Target, the psi subunit of DNA polymerase III from Bacteroidota: METALFESIFSEQLYTVNTAPTIVITQPWEKIEIEERTLLSKILSALRLSLETVSIKYQPSLDLSHWAQKPKHLIYFGEPVKGLPQYEVVEANGVSIVISESLKDLLPNDATRKKLWLALKKQFSV

Starting binder, a nanobody numbered sequentially rather than by an antibody scheme: DVQLQASGGGSVQAGGSLRLSCVASQNIPSNDLMGWYRQVPGSQRERVALIQGRRTIYAGSVEGRFTISRDNAKNSIYLQMNNLKPEDSAVYYCRAIGIFDYWGQGTQVTVSS

Here is the predicted structure of the unmutated complex.
């Protein structure tokens, strides 16, 4: 009885694995320039994350309908999404989402990088 | 804000050498990307040489002739330019990329035939 309860508690904790934060990019990784990859890496590092600890997914658009498992946190880099604000935390179906311009457009724009950082701080509670 | 100050430009004859320096106003983490870009009037800035940690990347047109290096103690990067050609004439800009993207003011390099 005690052993089974103890194993059930630990088994539930083990099966309740937090999904790694997911980064959606709208160009293949191979076409992301080193300047853009560096920007992403530094943003992740400021959130105490790394390219090795996140899931990077390439999709032409923000569409989660076919995902088998949805992340707790998602950051989207791409074209504007109709009906959703950029640089704000959006909660949808248990997913926390922040929408940003592409890394290419974000890189030269200090103002939008600041907006993104403020949104990410709220999203990750940092 | 980080300020980048580029220097070392000037006029030389083809085949000559110049050494560009770029000093940052504060410490730049070694894993930030730093480098040199150049621009001729009417064209977009083009990548010349990049350094990030121990990694270096060069444009094909300058590989074997230019060498980028970094001195973290002096918050500086350098571009040694050897065997200069007239087509290397441009304004050279240093850049630092981390969370923010910083550009230095350019330094003119002029290579005469």
């Amino acid at each position: 009885m005690e052993t089974a309860l103890f194993e059930s508690i630990f088994s539930e904790q083990l099966y309740t694995v937090n999904t790694a934060p997911t980064i959606v990019i709208t160009q293949p990784w191979e076409k992301i320039e080193i300047e853009e990859r560096t920007l992403l890496s530094k943003i992740l590092s400021a959130l105490r994350l790394s390219l090795e600890t996140v899931s990077i997914k390439y999709q032409p658009s923000l569409d989660l309908s076919h995902w088998a498992q949805k992340p707790k946190h998602l950051i989207y880099f791409g074209e504007p999404v109709k009906g959703l604000p950029q640089y704000e935390v959006v909660e949808a179906n248990g997913v926390s989402i922040v929408i940003s311009e592409s890394l290419k457009d974000l890189l030269p724009n200090d103002a939008t990088r600041k907006k993104l950082w403020l949104a990410l701080k709220k999203q990750f509670s940092v | 804000d980080v300020q980048l100050q580029a220097s070392g430009g000037g006029s030389v004859q083809a085949g000559g050498s110049l050494r560009l320096s770029c000093v940052a106003s504060q410490n730049i983490p070694s894993n930030d990307l730093m480098g040199w870009y150049r621009q001729v009037p009417g064209s977009q800035r083009e990548r010349v040489a990049l350094i990030q940690g121990r990694r270096t990347i060069y444009a094909g047109s300058v590989e074997g002739r230019f060498t980028i290096s970094r001195d973290n103690a002096k918050n500086s990067i350098y571009l040694q330019m050897n065997n200069l050609k007239p087509e290397d004439s441009a304004v050279y800009y240093c850049r630092a990329i981390g969370i923010f993207d910083y550009w230095g003011q350019g330094t003119q390099v002029t290579v005469s035939s």

The site was mostly helical. On the target, acidic E33 and E35 flanked hydrophobic I34, followed by T38, L39, K42, I43 and A46; a second stretch supplied L107, P108, R113 and W117. Nothing here was measured, and every structure and outcome is a prediction.

In the starting binder's CDR1, N31 and D32 engaged target K42, while L33 lay against target I34, E35 and T38. Framework Y37 hydrogen-bonded to target E35, and framework R47 paired with both glutamates. In CDR3, I97, I99, F100 and D101 met target E35, K42, K114 and L107, respectively.

## Trial 1: positions 33 and 95

With L to M at position 33 and R to Q at position 95, predicted affinity decreased sharply. The variant could not be placed reliably on the target. Flexible methionine may have fitted less well than leucine against target I34, E35 and T38, while glutamine removed a CDR3 positive charge near E35.

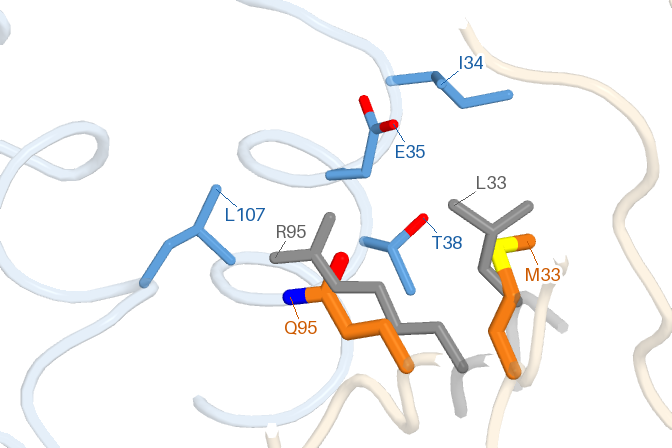
Binder L33 to M and R95 to Q, with old side chains gray, new ones orange, and target I34, E35, T38 and L107 blue. In every panel, a dashed line is a polar contact in that particular model; some don't hold up in repeat predictions, and the text doesn't count them.

## Trial 2: positions 52 and 55

Q to Y at position 52 and R to A at position 55 were predicted to be strongly deleterious. Both original CDR2 residues had only grazed target I34, with binder Q52 also near target T38. Such light contacts did not explain why the variant lacked a dependable binding mode.

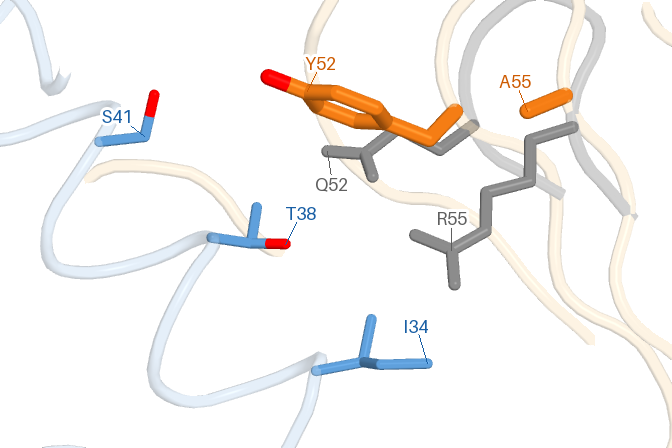
Binder Q52 to Y and R55 to A, with target I34, T38 and S41.

## Trial 3: positions 29, 33, 95 and 98

A variant with P to A at position 29, L to R at 33, R to T at 95 and G to R at 98 was predicted to bind far more weakly. Its placement was uncertain. Arginine replaced the leucine beside target I34 and the glycine near target K42, so lost hydrophobic contact, crowding and charge repulsion were all plausible causes.

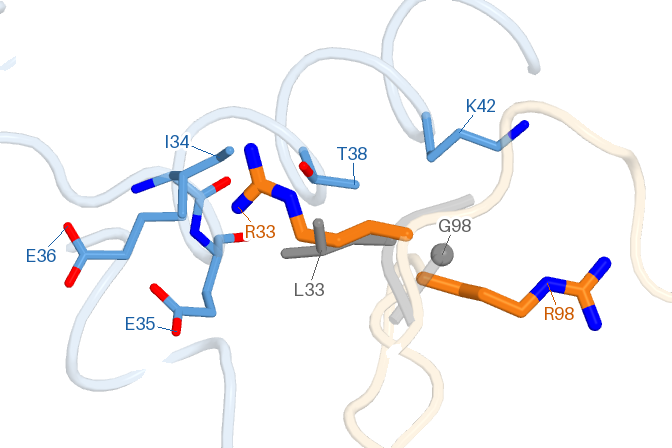
Binder L33 to R and G98 to R, overlaid on the incumbent's pose beside target I34, E35, E36, T38 and K42.

## Trial 4: positions 33 and 95

L to G at position 33 and R to S at position 95 greatly decreased predicted affinity. No trustworthy complex emerged. Glycine offered no side chain to cover target I34, E35 and T38, and serine lacked arginine's reach and charge, probably leaving this patch poorly complemented.

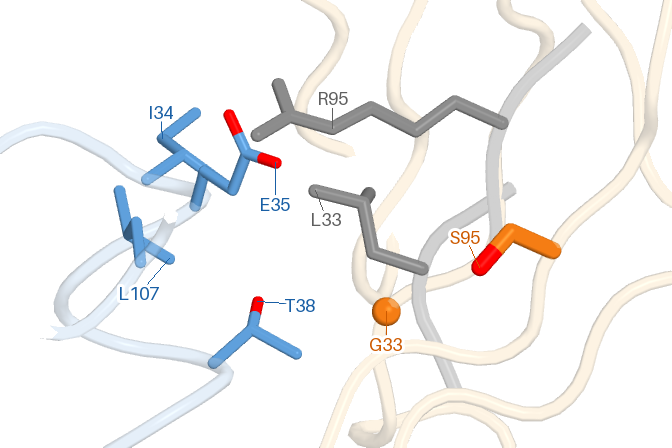
Binder L33 to G and R95 to S, with target I34, E35, T38 and L107.

## Trial 5: positions 33 and 100

Pairing L to F at position 33 with F to G at position 100 was predicted to be highly deleterious. The binding geometry was unresolved. A rigid ring may have been too bulky beside target I34 and T38, while glycine removed the side chain resting against target K114 and may have loosened CDR3.

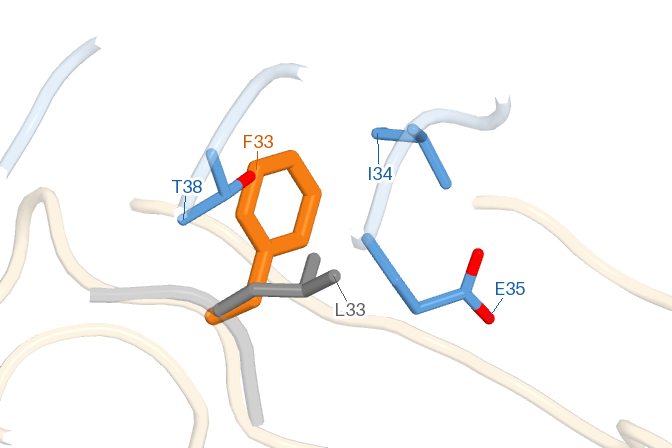
Binder L33 to F, superimposed on the incumbent's pose beside target I34, E35 and T38.

## Trial 6: positions 31 and 99

With N to D at position 31 and I to Q at position 99, predicted affinity increased, and the variant became the incumbent. Position 31 exchanged its hydrogen bond to target K42 for a salt bridge, joining binder D32 on that lysine. Binder Q99 only skimmed target K42 and R113, where isoleucine had made close contact and a backbone hydrogen bond, respectively. The added charge pair was the likelier benefit, though neither mutation was tested alone.

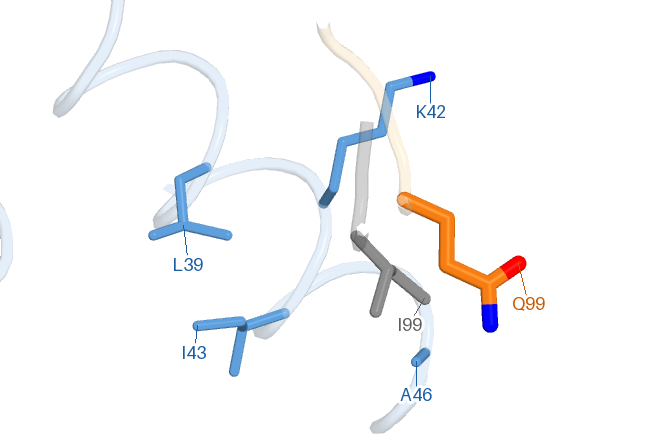
Binder I99 to Q, with target L39, K42, I43 and A46.

## Trial 7: positions 32, 50, 55 and 98

D to N at position 32, L to K at 50, R to H at 55 and G to S at 98 decreased predicted affinity steeply. The variant found no convincing orientation. Asparagine could not preserve the salt bridge from binder D32 to target K42, and lysine brought a charge near hydrophobic target I34. Either could have mattered, as could the other mutations.

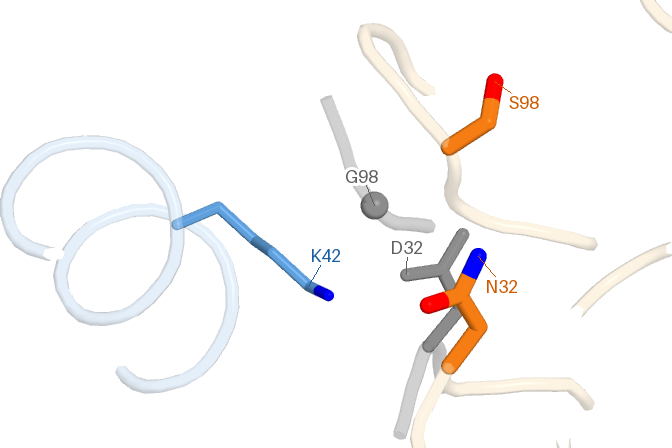
Binder D32 to N and G98 to S, laid over the incumbent's pose beside target K42.

## Trial 8: positions 100 and 101

After F to W at position 100 and D to T at position 101, the binder was predicted to bind more weakly. Both positions had made only glancing contacts in the incumbent. Tryptophan now lay against target D110, R113 and K114, and threonine hydrogen-bonded to target R113 and the backbone of L107. Binder G98 and Q99 also gained backbone hydrogen bonds to that arginine. These richer contacts did not explain the decrease.

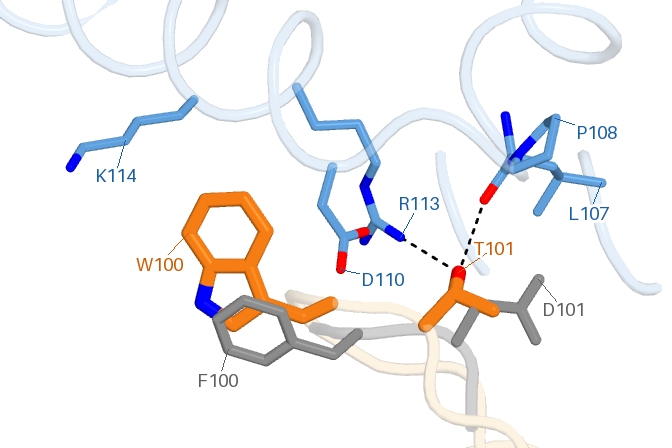
Binder F100 to W and D101 to T, with target L107, P108, D110, R113 and K114.

## Trial 9: positions 50 and 100

L to N at position 50 and F to R at position 100 were predicted to be severely deleterious. No reliable arrangement was found. Asparagine put a polar group near target I34, and arginine may have been repelled by target R113, although nearby target D110 made that argument uncertain.

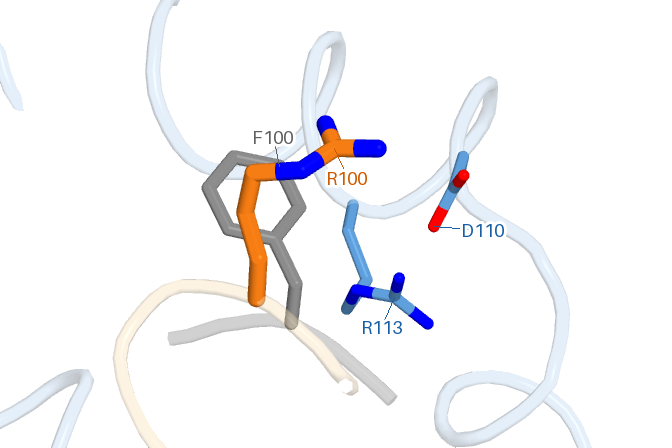
Binder F100 to R, with target D110 and R113.

## Trial 10: positions 31 and 55

Predicted affinity decreased with D to E at position 31 and R to K at position 55. Glutamate kept the salt bridge to target K42, while lysine lost arginine's faint contact with target I34. Both charges were conserved, suggesting a matter of geometry; the longer acid may have been costlier to hold in place.

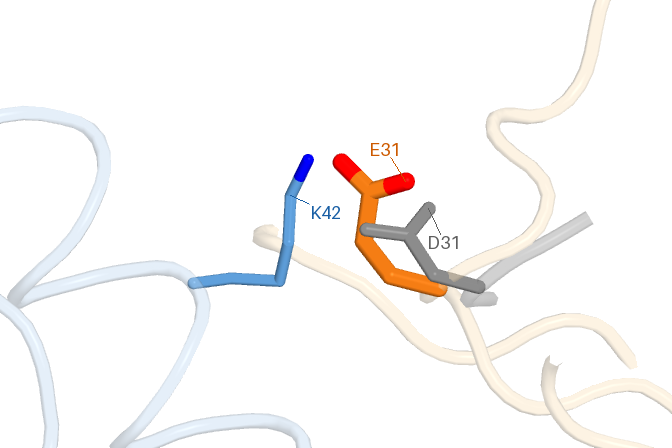
Binder D31 to E, with target K42.

## Trial 11: positions 32 and 33

The variant carrying D to E at position 32 and L to Y at position 33 was predicted to bind much more weakly. Its interface could not be modelled with confidence. Enlarging these neighbours may have disturbed both the salt bridge to target K42 and the fit against target I34, E35 and T38.

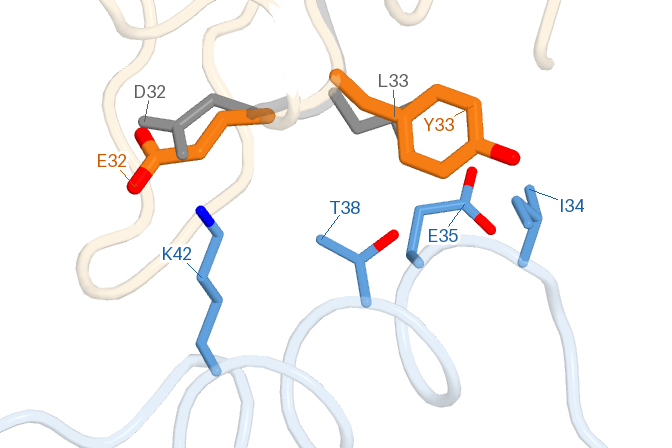
Binder D32 to E and L33 to Y, overlaid on the incumbent's pose beside target I34, E35, T38 and K42.

## Trial 12: positions 54, 55, 57 and 97

Together, R to G at position 54, R to K at 55, I to Y at 57 and I to V at 97 were predicted to be beneficial, and all were carried forward. In CDR2, Y57 settled against target I34, which isoleucine had scarcely reached, while G54 and K55 made no lasting contact. The smaller V97 of CDR3 kept its contacts with target E35 and T38, and binder R95 gained a salt bridge to E35. Better coverage of I34 and the new charge pair plausibly contributed, but no mutation was isolated.

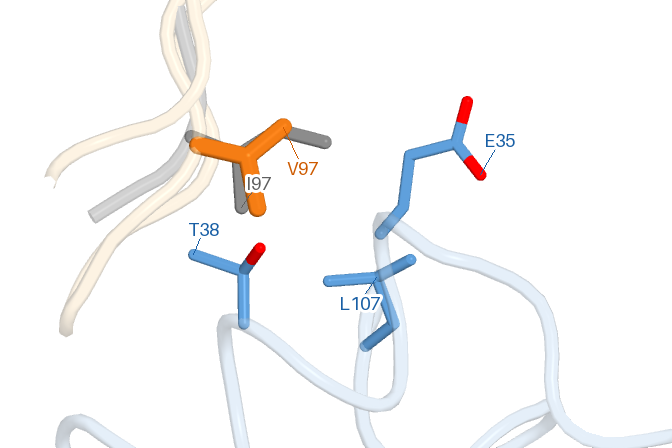
Binder I97 to V, with target E35, T38 and L107.

## Trial 13: positions 29 and 50

P to S at position 29 and L to I at position 50 greatly increased predicted affinity, giving a new incumbent. Isoleucine, branched nearer the backbone, fitted against target I34 where leucine had only brushed it. Serine, like proline, stayed at the fringe of target K42. Binder Y37 also gained close contact with target E35, and binder Q99 with target I43. A snugger hydrophobic fit was a reasonable explanation, though freeing CDR1 from proline may also have helped.

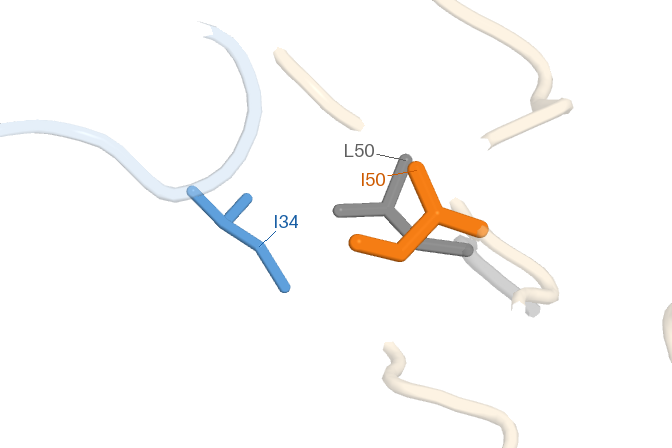
Binder L50 to I, with target I34.

## Trial 14: positions 33 and 97

L to F at position 33 and V to G at position 97 were predicted to be strongly deleterious. The variant had no well-defined placement. Both original side chains had lain against target E35, with leucine also meeting target I34 and valine target T38. Enlarging one and deleting the other probably spoiled that shared surface.

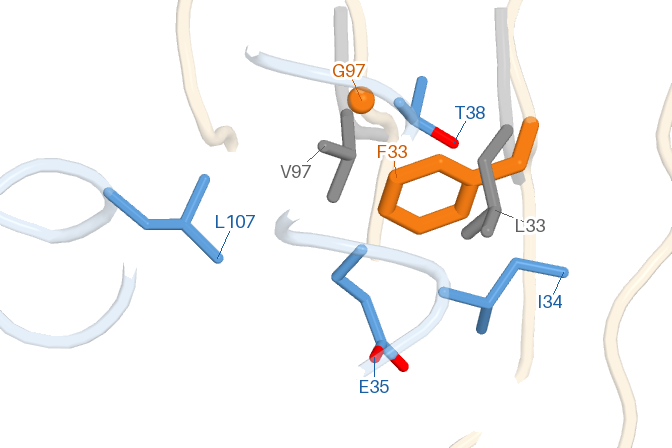
Binder L33 to F and V97 to G, superimposed on the incumbent's pose beside target I34, E35, T38 and L107.

## Trial 15: positions 57, 95, 100 and 101

A large decrease in predicted affinity followed Y to F at position 57, R to L at 95, F to Y at 100 and D to A at 101. No credible complex was obtained. Leucine could not form arginine's salt bridge to target E35, and alanine offered less surface to target L107. These seemed likelier causes than the aromatic exchanges, but the effects were inseparable.

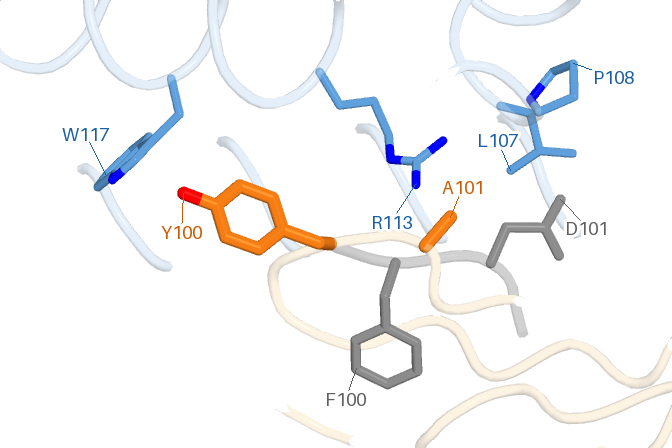
Binder F100 to Y and D101 to A, with target L107, P108, R113 and W117.

## Trial 16: positions 29 and 100

With S to Y at position 29 and F to L at position 100, the binder was predicted to bind far more weakly. Both positions remained peripheral, tyrosine near target K42 and leucine near target D110 and R113. However, binder R95 lost its salt bridge to target E35 and binder Q99 its contact with target I43, although binder L33 gained one with target T38. The mutations may have acted indirectly, by shifting the loops.

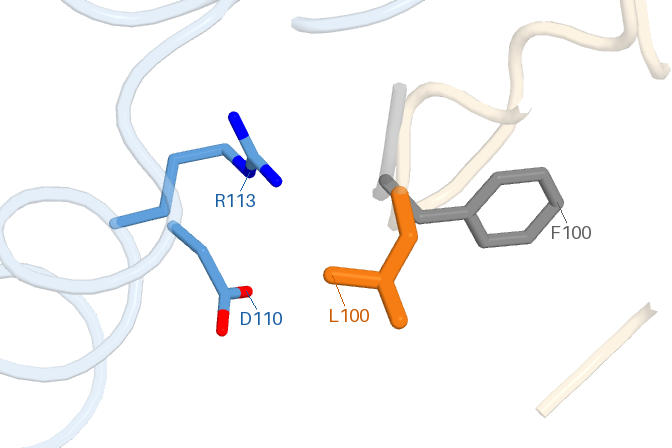
Binder F100 to L, with target D110 and R113.

## Trial 17: positions 100 and 101

F to Q at position 100 and D to Y at position 101 sharply decreased predicted affinity. How the variant would sit remained unclear. Glutamine removed a ring near target L39, L107 and R113, and tyrosine may have been too large for aspartate's place against L107.

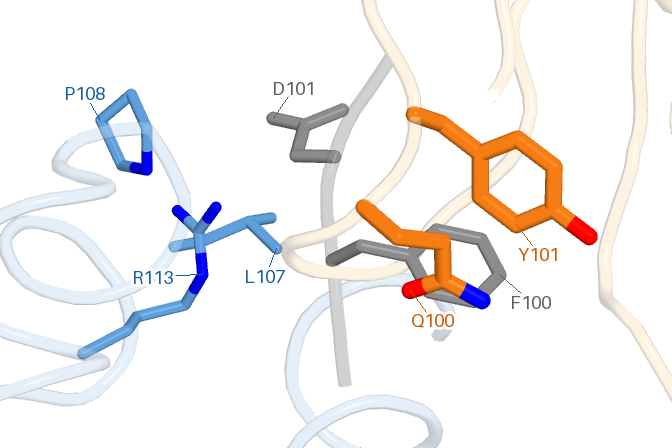
Binder F100 to Q and D101 to Y, laid over the incumbent's pose beside target L107, P108 and R113.

## The final design and the target's preferences

The best design came from trial 13: DVQLQASGGGSVQAGGSLRLSCVASQNISSDDLMGWYRQVPGSQRERVAIIQGGKTYYAGSVEGRFTISRDNAKNSIYLQMNNLKPEDSAVYYCRAVGQFDYWGQGTQVTVSS

It differed from the start by S29, D31, I50, G54, K55, Y57, V97 and Q99, and was predicted to bind far more tightly, through a confidently modelled interface.

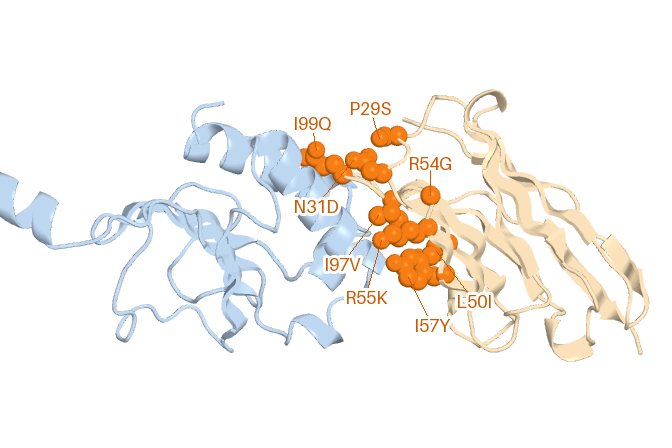
The final complex, with the target pale blue, the binder pale orange and side chains that differ from the start as orange spheres.

The predictions favored matched charges around a closely fitted hydrophobic patch. Target K42 was paired with two short acids, binder D31 and D32. Target E35 was held by binder R47, R95 and Y37, with R47 also reaching target E33. Target I34 suited the aliphatic L33 and I50 and aromatic Y57 of the binder. Alongside them, compact binder V97 covered target E35 and T38, and binder Q52 hydrogen-bonded to T38. Binder Q99 and D101 extended the interface to target I43 and L107, respectively.

The predictions disfavored variants that lengthened either CDR1 acid, neutralized binder D32 or R95, or made position 50 polar. Every variant replacing binder L33, F100 or D101 also lost predicted affinity, even one that added hydrogen bonds. Because mutations always came in groups, these preferences were inferred, but they favored keeping those residues, preserving the charge pairs and refining the fit around target I34.